# Fitting an antibody to the basic helices of ribosomal protein bS20

The target is small ribosomal subunit protein bS20 from a Chloroflexota bacterium, a protein that binds ribosomal RNA. The binder is an antibody Fv, made of a VH and a VL domain. Every structure and every outcome described here was computed, each effect on binding being judged from how a structure prediction model scored the interface; nothing was measured.

Target sequence: MPNTKKNPSALKVERRDARKAIYRGIVRSSTRTEIKKVRSLIAAGKLTEAEEALRPALSALDKAAEKGVIHKNNAARRKSRLVAALSKAKELS

Starting binder, VH then VL: VH: EVKLVESGGGLVQPGGSRKLSCAASGFTISYGEIAWVRQAPGKGPEWVAFILGVGDSKYYADTVTGRFTISRENAKNTLYLEMSSLRSEDTAMYYCAREVDYDINDEYEIYWGQGTSVTVSS VL: DVVMTQTPLSLPVSLGDQASISCRSSQSLLDFDDDNSLHWYLQKPGQSPKLLIYKASNRESGVPDRFSGSGSGTDFTLKISRVEAEDLGVYFCSQDYNVPYTFGGGTKLEIK

The predicted pose of the binder on its target:
């Protein structure tokens, strides 16, 4: 019969890992929400509102990278592309 | 329309220096992603250096780190590649490239210039 | 760096054959927003690379529907259902998931 009872150290590590996974999921989901907010405002032609939403989205990407949820180079790329999308929309308006 | 026109190529001696230019039109170079891609004869393309728009972050391939410098001049809407300590393996066609990924309409675009040739030979 | 491995390096075909090209990445290219940051190019002699498929499976405007891309994560495939003479050249996969961006080594599609 395999041992089904975990020692106290293994249980502590397991609980910590579960909390980290939940936290990472929250950071990814909230960051994605901020980005989608900017993108939907651009698509709707609401460029003043998109500009106001941009700063929180850029901050969310920076914080996600700082926390190791996404790679800093992926965050840098996403920030660049989000700003470019708004810049293009302004040129066309 | 987006246009990219490279210049400044030519023949250069090993150990020499060369500065490439990419004149951009149809977009503002101070924002967005722009890069240099090279392709040696008979080889695949290689991303050499690029600038991401926000924060003006610069990235280099290991093959050129410490020898090449990417920069942009916003007033002229122009990208540059300063190359020093040139080697025979730097012989290639050098392209300016702009990736556009807005992810709003499930679109992706990439624009390439015509390229400028750099030959490192004595 | 993300290493992109293409197979085969050379793919001899007869016109009208089906062709299949594989691209494998050293890490997942499934991006933050559930897109695969993997693109396919065709390069003909004397030309810059031309985009065929973006984000693994989306055909660029003007690309015939005989081209299809599939795969996710680390394993990707480009298929040509009936090869035509204009399809000959060198095919590259490329990733823009993480800097530095990288290309596969290429697959030369050529007549037997």
């Amino acid at each position: 019969m395999p041992n089904t009872k975990k020692n106290p150290s293994a249980l502590k590590v397991e609980r910590r890992d579960a909390r980290k996974a939940i936290y990472r999921g929250i950071v990814r989901s909230s960051t994605r929400t901020e980005i989608k907010k900017v993108r939907s405002l651009i698509a709707a032609g609401k460029l003043t509102e998109a500009e106001e939403a941009l700063r929180p989205a850029l901050s969310a990407l920076d914080k996600a990278a700082e926390k190791g949820v996404i790679h800093k180079n992926n965050a840098a790329r996403r920030k660049s592309r989000l700003v470019a999308a708004l810049s293009k929309a302004k040129e066309l308006s | 329309e987006v246009k990219l026109v490279e210049s400044g190529g030519g023949l250069v001696q090993p150990g020499g220096s060369r500065k490439l230019s990419c004149a951009a039109s149809g977009f503002t170079i101070s924002y967005g992603e722009i890069a240099w891609v090279r392709q040696a004869p008979g080889k695949g393309p290689e991303w050499v250096a690029f600038i991401l728009g926000v924060g003006d972050s610069k990235y280099y391939a290991d093959t050129v780190t410490g020898r090449f410098t990417i920069s942009r001049e916003n007033a002229k809407n122009t990208l540059y590649l300063e190359m020093s300590s040139l080697r025979s393996e730097d012989t290639a066609m050098y392209y300016c490239a702009r990736e556009v990924d807005y992810d709003i309409n499930d679109e992706y675009e990439i624009y390439w210039g015509q390229g400028t040739s750099v030959t490192v030979s004595s | 760096d993300v290493v992109m491995t293409q197979t085969p390096l050379s793919l001899p075909v007869s016109l009208g054959d089906q062709a299949s090209i594989s691209c494998r990445s050293s890490q997942s290219l499934l991006d933050f927003d559930d897109d695969n940051s993997l693109h396919w190019y065709l390069q003909k002699p004397g030309q810059s690379p031309k985009l065929l498929i973006y984000k693994a499976s989306n055909r660029e405007s003007g690309v015939p529907d005989r081209f299809s891309g599939s795969g996710s994560g680390t394993d990707f495939t480009l298929k040509i259902s009936r090869v035509e003479a204009e399809d000959l050249g060198v095919y590259f996969c490329s990733q823009d998931y993480n800097v530095p961006y990288t290309f596969g080594g290429g697959t030369k599609l050529e007549i037997k």

Residues are numbered sequentially along each chain, not by an antibody numbering scheme.

## How the starting design sits

The binder lay across helices of the target rich in arginine and lysine. VH mostly faced the helix running from Ala76 to Glu91, where CDR-H2 and CDR-H3 met small residues such as Ala76 and Ala84 and the charged Arg81. VL reached the neighboring helix through CDR-L1, near Arg28, Arg32 and Ile35, while CDR-L3 sat over His71, Asn73, Asn74 and Arg77. Acidic binder side chains faced many of the target's arginines, and aromatic ones filled the spaces between.

Each design below carried one change and was compared with the best design so far, called the reference. At first, the reference was the starting design.

## CDR-H3, CDR-L3 and CDR-H1 around Arg81

The first design carried VH Tyr102Ile. In CDR-H3, Tyr102 packed against the target's Ala84, Ala85 and Lys88. Following Tyr102Ile, the binder–target complex was predicted to show impaired binding, and the reference stayed as it was. No reliable placement emerged for the new side chain. Isoleucine is smaller than tyrosine and has no aromatic ring, so it probably covered this stretch of helix less well.

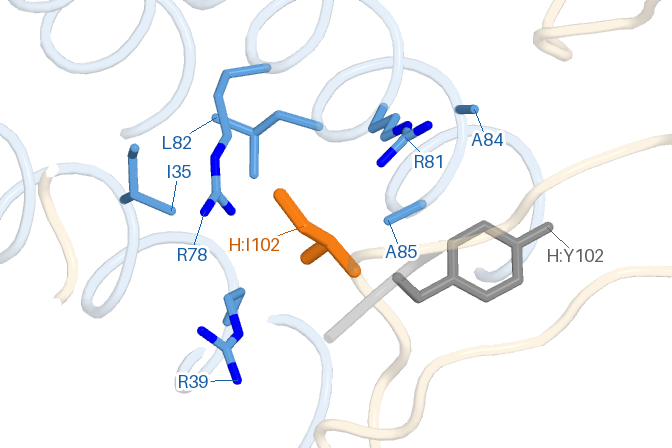
VH Tyr102Ile, with the old side chain in gray, the new one in orange and target residues including Ala84 and Ala85 in blue. Here and below, any dashes link polar atoms that lie close in one sampled model; some don't hold up in repeat predictions, and the text doesn't count them.

The next design carried VL Tyr97Leu. In CDR-L3, Tyr97 made hydrogen bonds through its backbone to the target's Asn74 and Arg77. If Tyr97Leu were tested, it should come out behind the reference, which was kept. The model did not settle on a dependable position for the leucine. Since any residue has a backbone, the loss may reflect the missing aromatic ring, though the contacts alone do not show this.

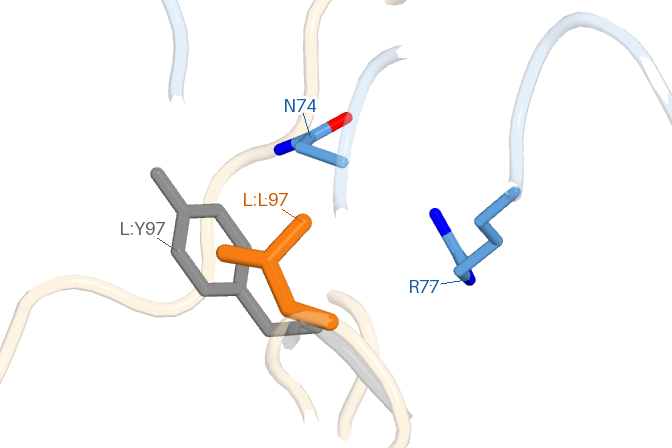
VL Tyr97Leu beside Asn74 and Arg77 of the target.

Next to it in CDR-L3, another design carried VL Asp96Asn. Asp96 formed a salt bridge with the target's Arg81, and its backbone hydrogen-bonded to Arg77. The model said that Asp96Asn weakened the interface with the target, so the reference did not change. The asparagine's own contacts could not be assigned with confidence. The two side chains are close in size, but asparagine is uncharged, so the likely cost was the salt bridge to Arg81.

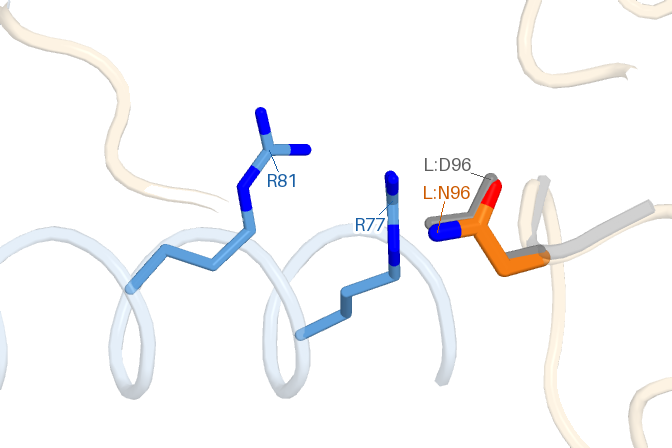
VL Asp96Asn near Arg77 and Arg81 of the target.

VH Glu33Asp came next, in CDR-H1. Glu33 also formed a salt bridge with Arg81 of the target. Relative to the reference, Glu33Asp was likely detrimental to binding the target, and it was not carried forward. Where the aspartate settled remained uncertain. It keeps the negative charge on a shorter side chain, so reach is the probable difference.

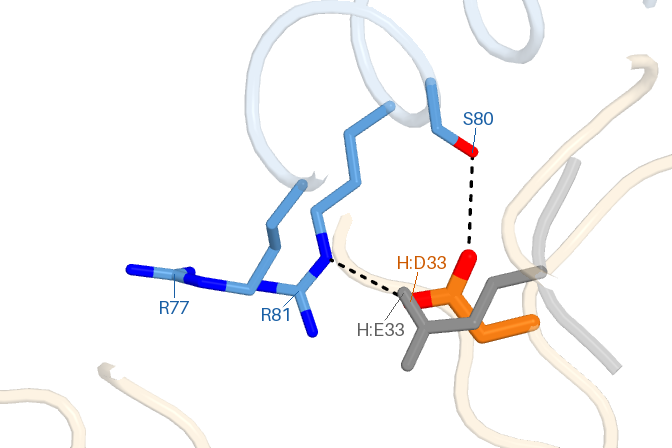
VH Glu33Asp with Arg77, Ser80 and Arg81 of the target.

A further design carried VH Glu99Ile. In CDR-H3, Glu99 was yet another acid making a salt bridge with the target's Arg81. The engagement of the Glu99Ile variant with the target likely intensified, and this design became the new reference. Ile99 itself made only marginal contact with Arg81. Elsewhere, VL Asp31 now packed against Arg78, and VL Tyr101 gained a hydrogen bond to Arg81. With other acids still beside Arg81, the charge of Glu99 was perhaps dispensable, but the contacts do not fully explain the gain.

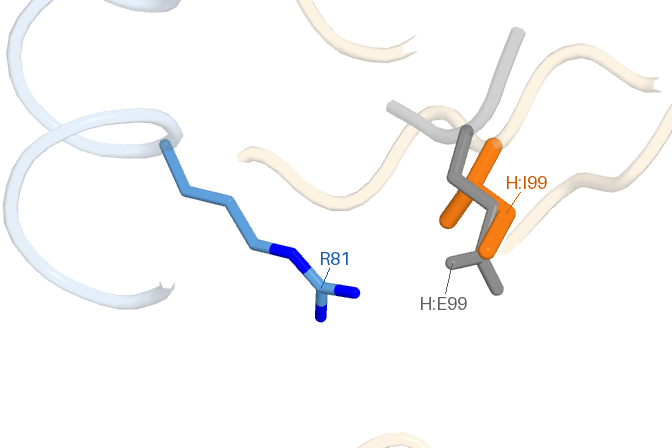
VH Glu99Ile beside Arg81 of the target.

## CDR-L3 and CDR-L1 over the arginines

VL Asp96Trp returned to the CDR-L3 aspartate, which in the new reference still bridged to the target's Arg81 and hydrogen-bonded to Arg77 through its backbone. The binder carrying Asp96Trp was predicted to underperform the reference by a wide margin, and it was set aside. The tryptophan had no trustworthy placement. Like asparagine, it lacks the negative charge that suits Arg81, and it is also far bulkier than aspartate.

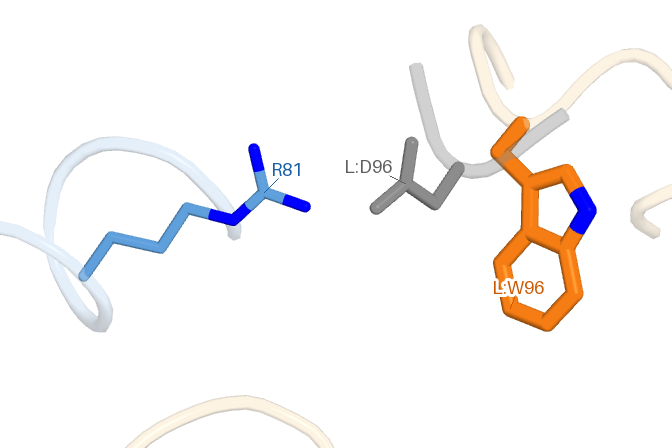
VL Asp96Trp at Arg81 of the target.

The next design carried VL Asn98His, also in CDR-L3. Asn98 packed against the target's His71 and Asn73, and its side chain hydrogen-bonded to the backbone of Asn74. Following Asn98His, the complex was predicted to show severely impaired binding, so the reference stood. The model gave no clear position for the histidine. Its ring is larger than asparagine's compact amide, and may not have fitted the same space.

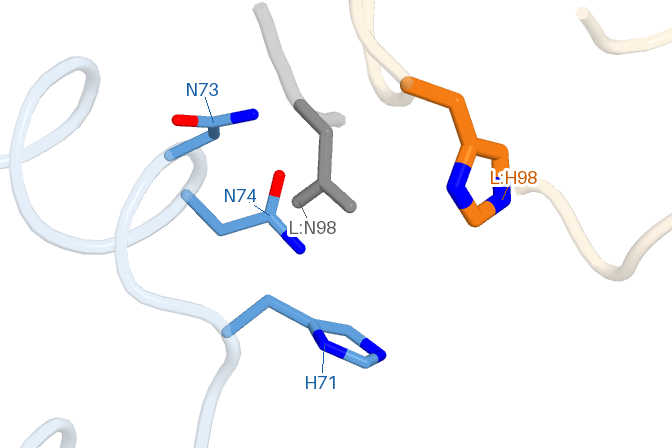
VL Asn98His facing His71, Asn73 and Asn74 of the target.

In CDR-L1, a design carried VL Asp34Leu. Asp34 made a salt bridge with the target's Arg32. If Asp34Leu were tested, it should come out about level with the reference, which was retained. Leu34 held no lasting contact with the target, and VH Asp103 lost a backbone hydrogen bond to Arg39. The salt bridge to Arg32 therefore seemed to contribute little to the predicted binding.

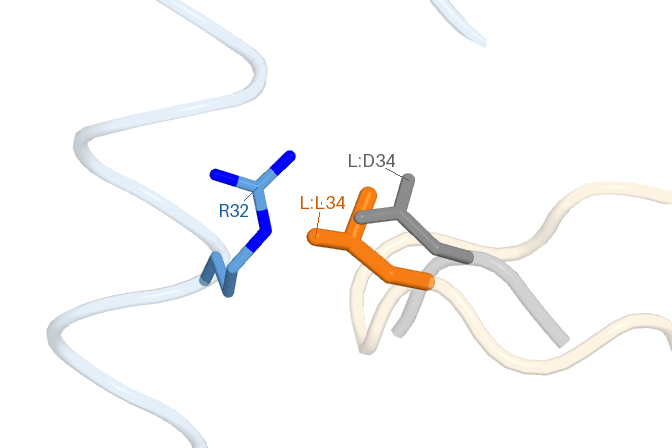
VL Asp34Leu near Arg32 of the target.

Back in CDR-L3, the following design carried VL Val99Ile. Val99 packed against the target's Asn73 and hydrogen-bonded to it through its backbone. The model said that Val99Ile left the interface with the target about as strong as before, and the reference was unchanged. Ile99 kept both interactions and added packing against Arg77. The two side chains are alike in character and differ little in size, which fits so small an effect.

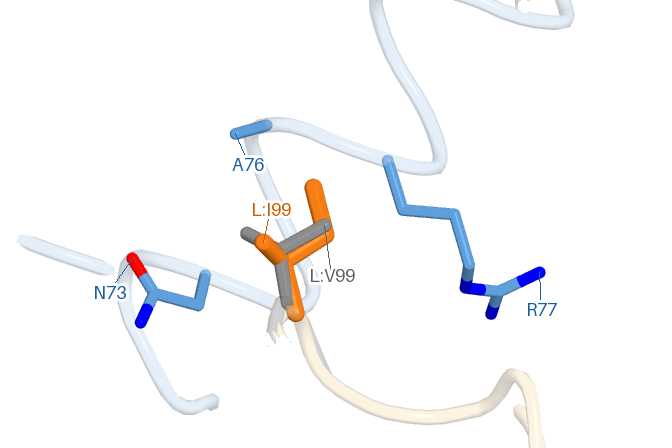
VL Val99Ile with Asn73, Ala76 and Arg77 of the target.

VL Asp31Ala followed, in CDR-L1. Asp31 made salt bridges with the target's Arg77 and Arg78 and packed against Arg78. Relative to the reference, Asp31Ala was likely detrimental to binding the target, and it was not kept. Ala31 had only a faint contact with Arg78. VH Asp103 picked up a salt bridge to Arg77, but VL Asp33 lost its own to Arg39. The likeliest reason is that alanine has no charge to offer the arginines.

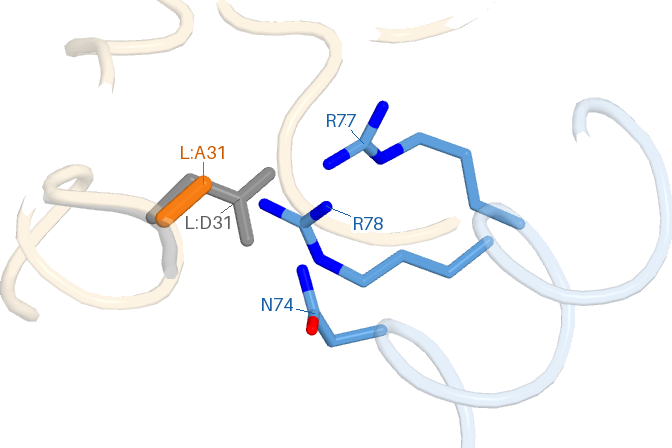
VL Asp31Ala beside Asn74, Arg77 and Arg78 of the target.

## The tip of CDR-L1

One residue along, a design carried VL Phe32Ile. Phe32 packed against the target's Arg28, Thr31, Ile35, Leu61 and Ile70, with a backbone hydrogen bond to Arg32. The engagement of the Phe32Ile variant with the target likely intensified, and it became the new reference. Ile32 still packed against Arg28 and Thr31, and now against Arg78, but its other listed contacts were gone. The contacts therefore do not account for the gain; a smaller, still nonpolar side chain may simply have fitted better.

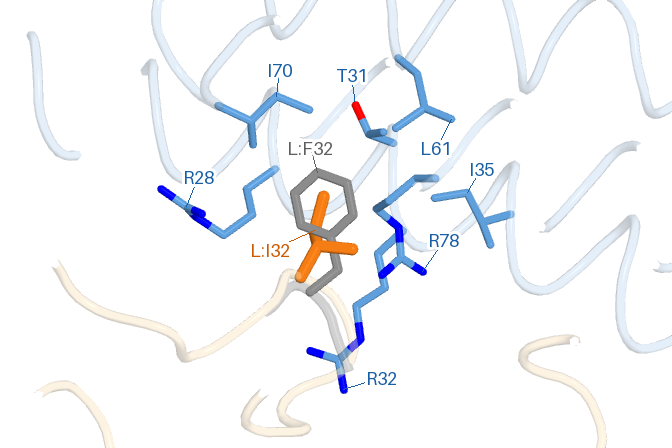
VL Phe32Ile among target residues including Arg28, Thr31, Ile35 and Ile70.

The neighboring change was VL Asp33Met, made in the design that already held VH Glu99Ile and VL Phe32Ile. Asp33 formed a salt bridge with the target's Arg78. The binder carrying Asp33Met was predicted to outperform the reference, and so took its place. Met33 packed against Arg32, Ile35, Lys36 and Arg78. Around it, Ile32 packed against Ile70 instead of Arg78, VL Ser37 gained a hydrogen bond to Arg77, and VL Tyr97 lost its backbone hydrogen bond to Arg77. Methionine's long nonpolar side chain probably gained more from packing here than the aspartate did from its charge.

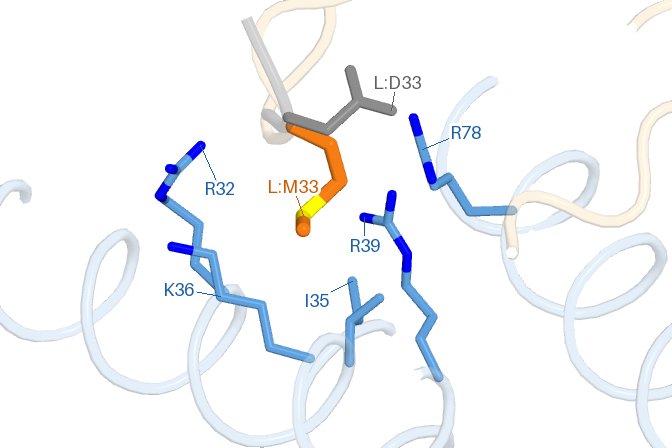
VL Asp33Met with Arg32, Ile35, Lys36, Arg39 and Arg78 of the target.

## CDR-L3 and CDR-L1 revisited

VL Asp96Gln was another change at the CDR-L3 aspartate, which still bridged to the target's Arg81 and held Arg77 through its backbone. Following Asp96Gln, the complex was predicted to show badly impaired binding, and the reference remained. Gln96 kept the backbone hydrogen bond to Arg77 but lost the salt bridge to Arg81. VL Tyr97 regained its backbone hydrogen bond to Arg77, while VH Asp103 no longer packed against Arg39. Glutamine is polar but uncharged, so the missing charge again seems the likeliest cause.

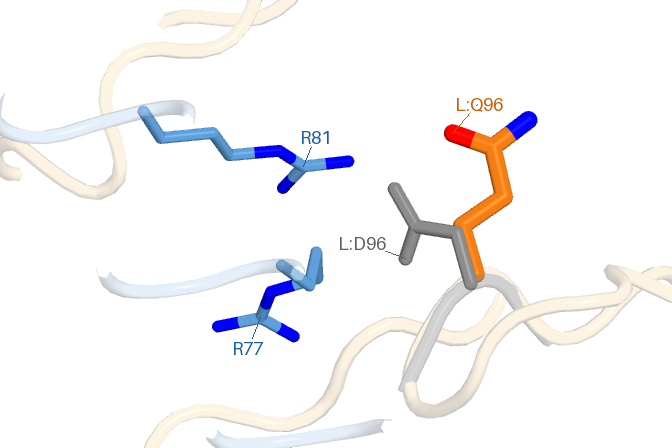
VL Asp96Gln near Arg77 and Arg81 of the target.

VL Ile32Trp altered the CDR-L1 isoleucine, which packed against the target's Arg28, Thr31 and Ile70 and hydrogen-bonded to Arg32 through its backbone. If Ile32Trp were tested, it should come out far behind the reference, which was kept. Yet Trp32 retained those contacts, added packing against Arg32, Ile35 and Leu61, and hydrogen-bonded to Asn74. VH Thr28 and Val54 also gained contacts, while VL Asp34 lost its salt bridge to Arg32. The contact list thus does not explain the drop; tryptophan's bulk may have strained the fit.

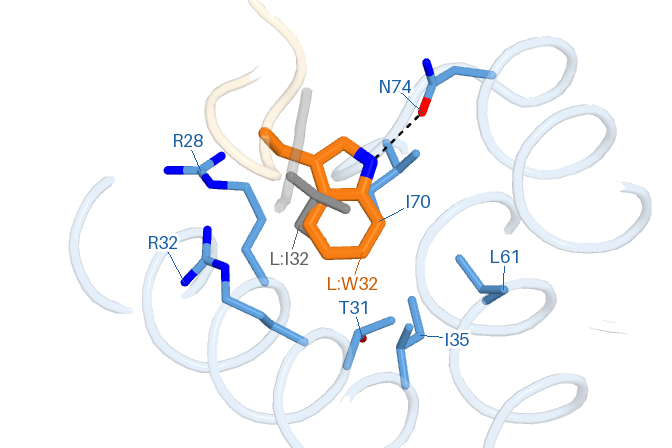
VL Ile32Trp with target residues including Arg28, Thr31, Ile70 and Asn74.

## CDR-H2 and CDR-H3 along the second helix

In CDR-H2, a design carried VH Gly53Ala. Gly53 hydrogen-bonded through its backbone to the target's Ser80. The model said that Gly53Ala left the interface with the target essentially intact, so the reference was not replaced. Ala53 kept the same hydrogen bond. VH Thr28 gained one to Glu91, and the backbone of VL Ile32 gained one to Arg28. Alanine adds only a methyl group, which this spot seemed to accommodate.

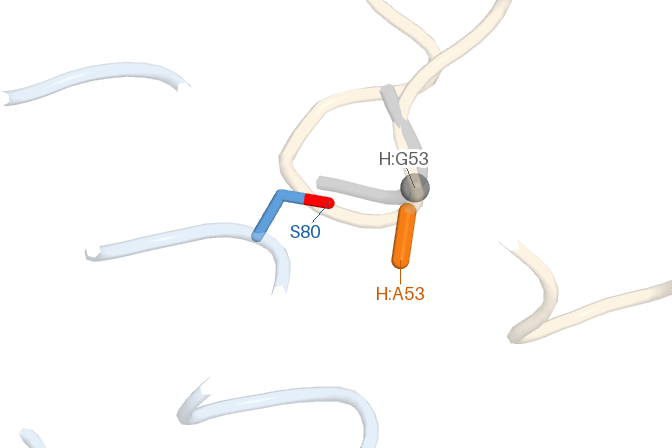
VH Gly53Ala at Ser80 of the target.

In CDR-H3, another design carried VH Asp101Glu. Asp101 packed against the target's Arg81 and formed a salt bridge with it. Relative to the reference, Asp101Glu was likely detrimental to binding the target, and the reference was retained. Glu101 kept its hold on Arg81 and added a salt bridge to Arg78. However, VH Tyr102 stopped packing against Ala84 and Ala85, and VH Asp103 lost its backbone hydrogen bond to Arg39. The charge was unchanged, so the longer side chain may have disturbed its neighbors.

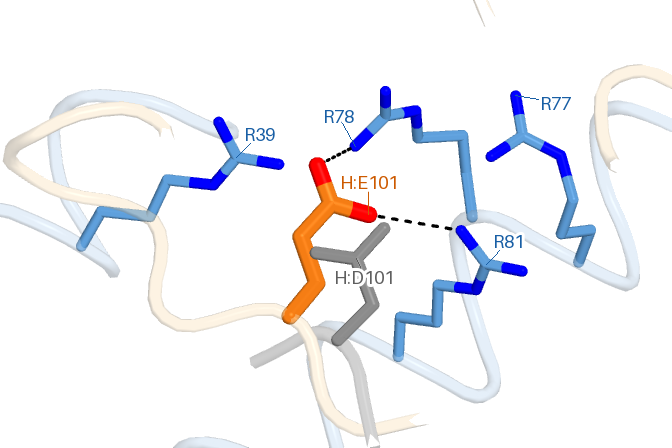
VH Asp101Glu with Arg39, Arg77, Arg78 and Arg81 of the target.

## The finished design

The best design overall carried VH Glu99Ile, VL Phe32Ile and VL Asp33Met. It was predicted to bind far better than the starting design, with moderate confidence in its modelled interface.

Final binder, VH then VL: VH: EVKLVESGGGLVQPGGSRKLSCAASGFTISYGEIAWVRQAPGKGPEWVAFILGVGDSKYYADTVTGRFTISRENAKNTLYLEMSSLRSEDTAMYYCARIVDYDINDEYEIYWGQGTSVTVSS VL: DVVMTQTPLSLPVSLGDQASISCRSSQSLLDIMDDNSLHWYLQKPGQSPKLLIYKASNRESGVPDRFSGSGSGTDFTLKISRVEAEDLGVYFCSQDYNVPYTFGGGTKLEIK

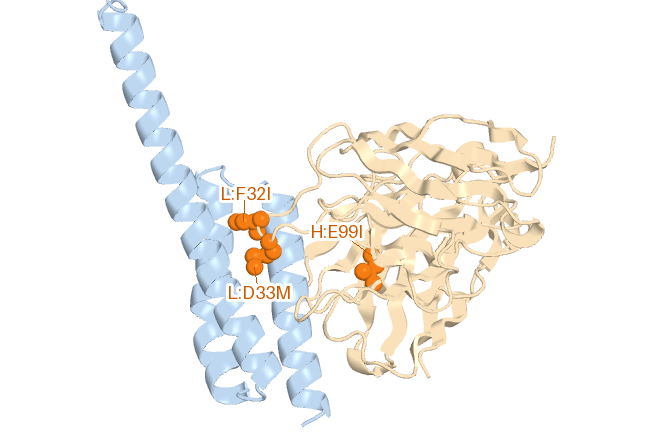
The whole final complex, with the target in pale blue, the binder in pale orange and the side chains that differ from the start as orange spheres.

## What this target wants from a binder

The predictions favor negative charge placed selectively against the target's arginines. VL Asp96, facing Arg81, was the clearest case: asparagine, glutamine and tryptophan were all predicted to be worse there. VL Asp31, near Arg77 and Arg78, also appeared to need its acid, since alanine lost ground. Length seemed to matter as well, with glutamate preferred at VH 33 and aspartate at VH 101.

More acid was not always better. Isoleucine was favored over glutamate at VH 99, and methionine over aspartate at VL 33, where it could pack around Ile35 and the neighboring basic side chains. At VL 34, leucine did about as well as aspartate.

For the nonpolar contacts, the predictions favored isoleucine at VL 32 over both phenylalanine and tryptophan, so a larger ring there is best avoided, even when it appears to touch more of the target. Tyrosine was preferred at VH 102, over the alanines of the helix, and at VL 97, near Asn74. VL 98 favored a compact asparagine over histidine. VL 99 accepted valine or isoleucine, and VH 53 accepted glycine or alanine, so these two positions offer some freedom but, so far, no predicted gain.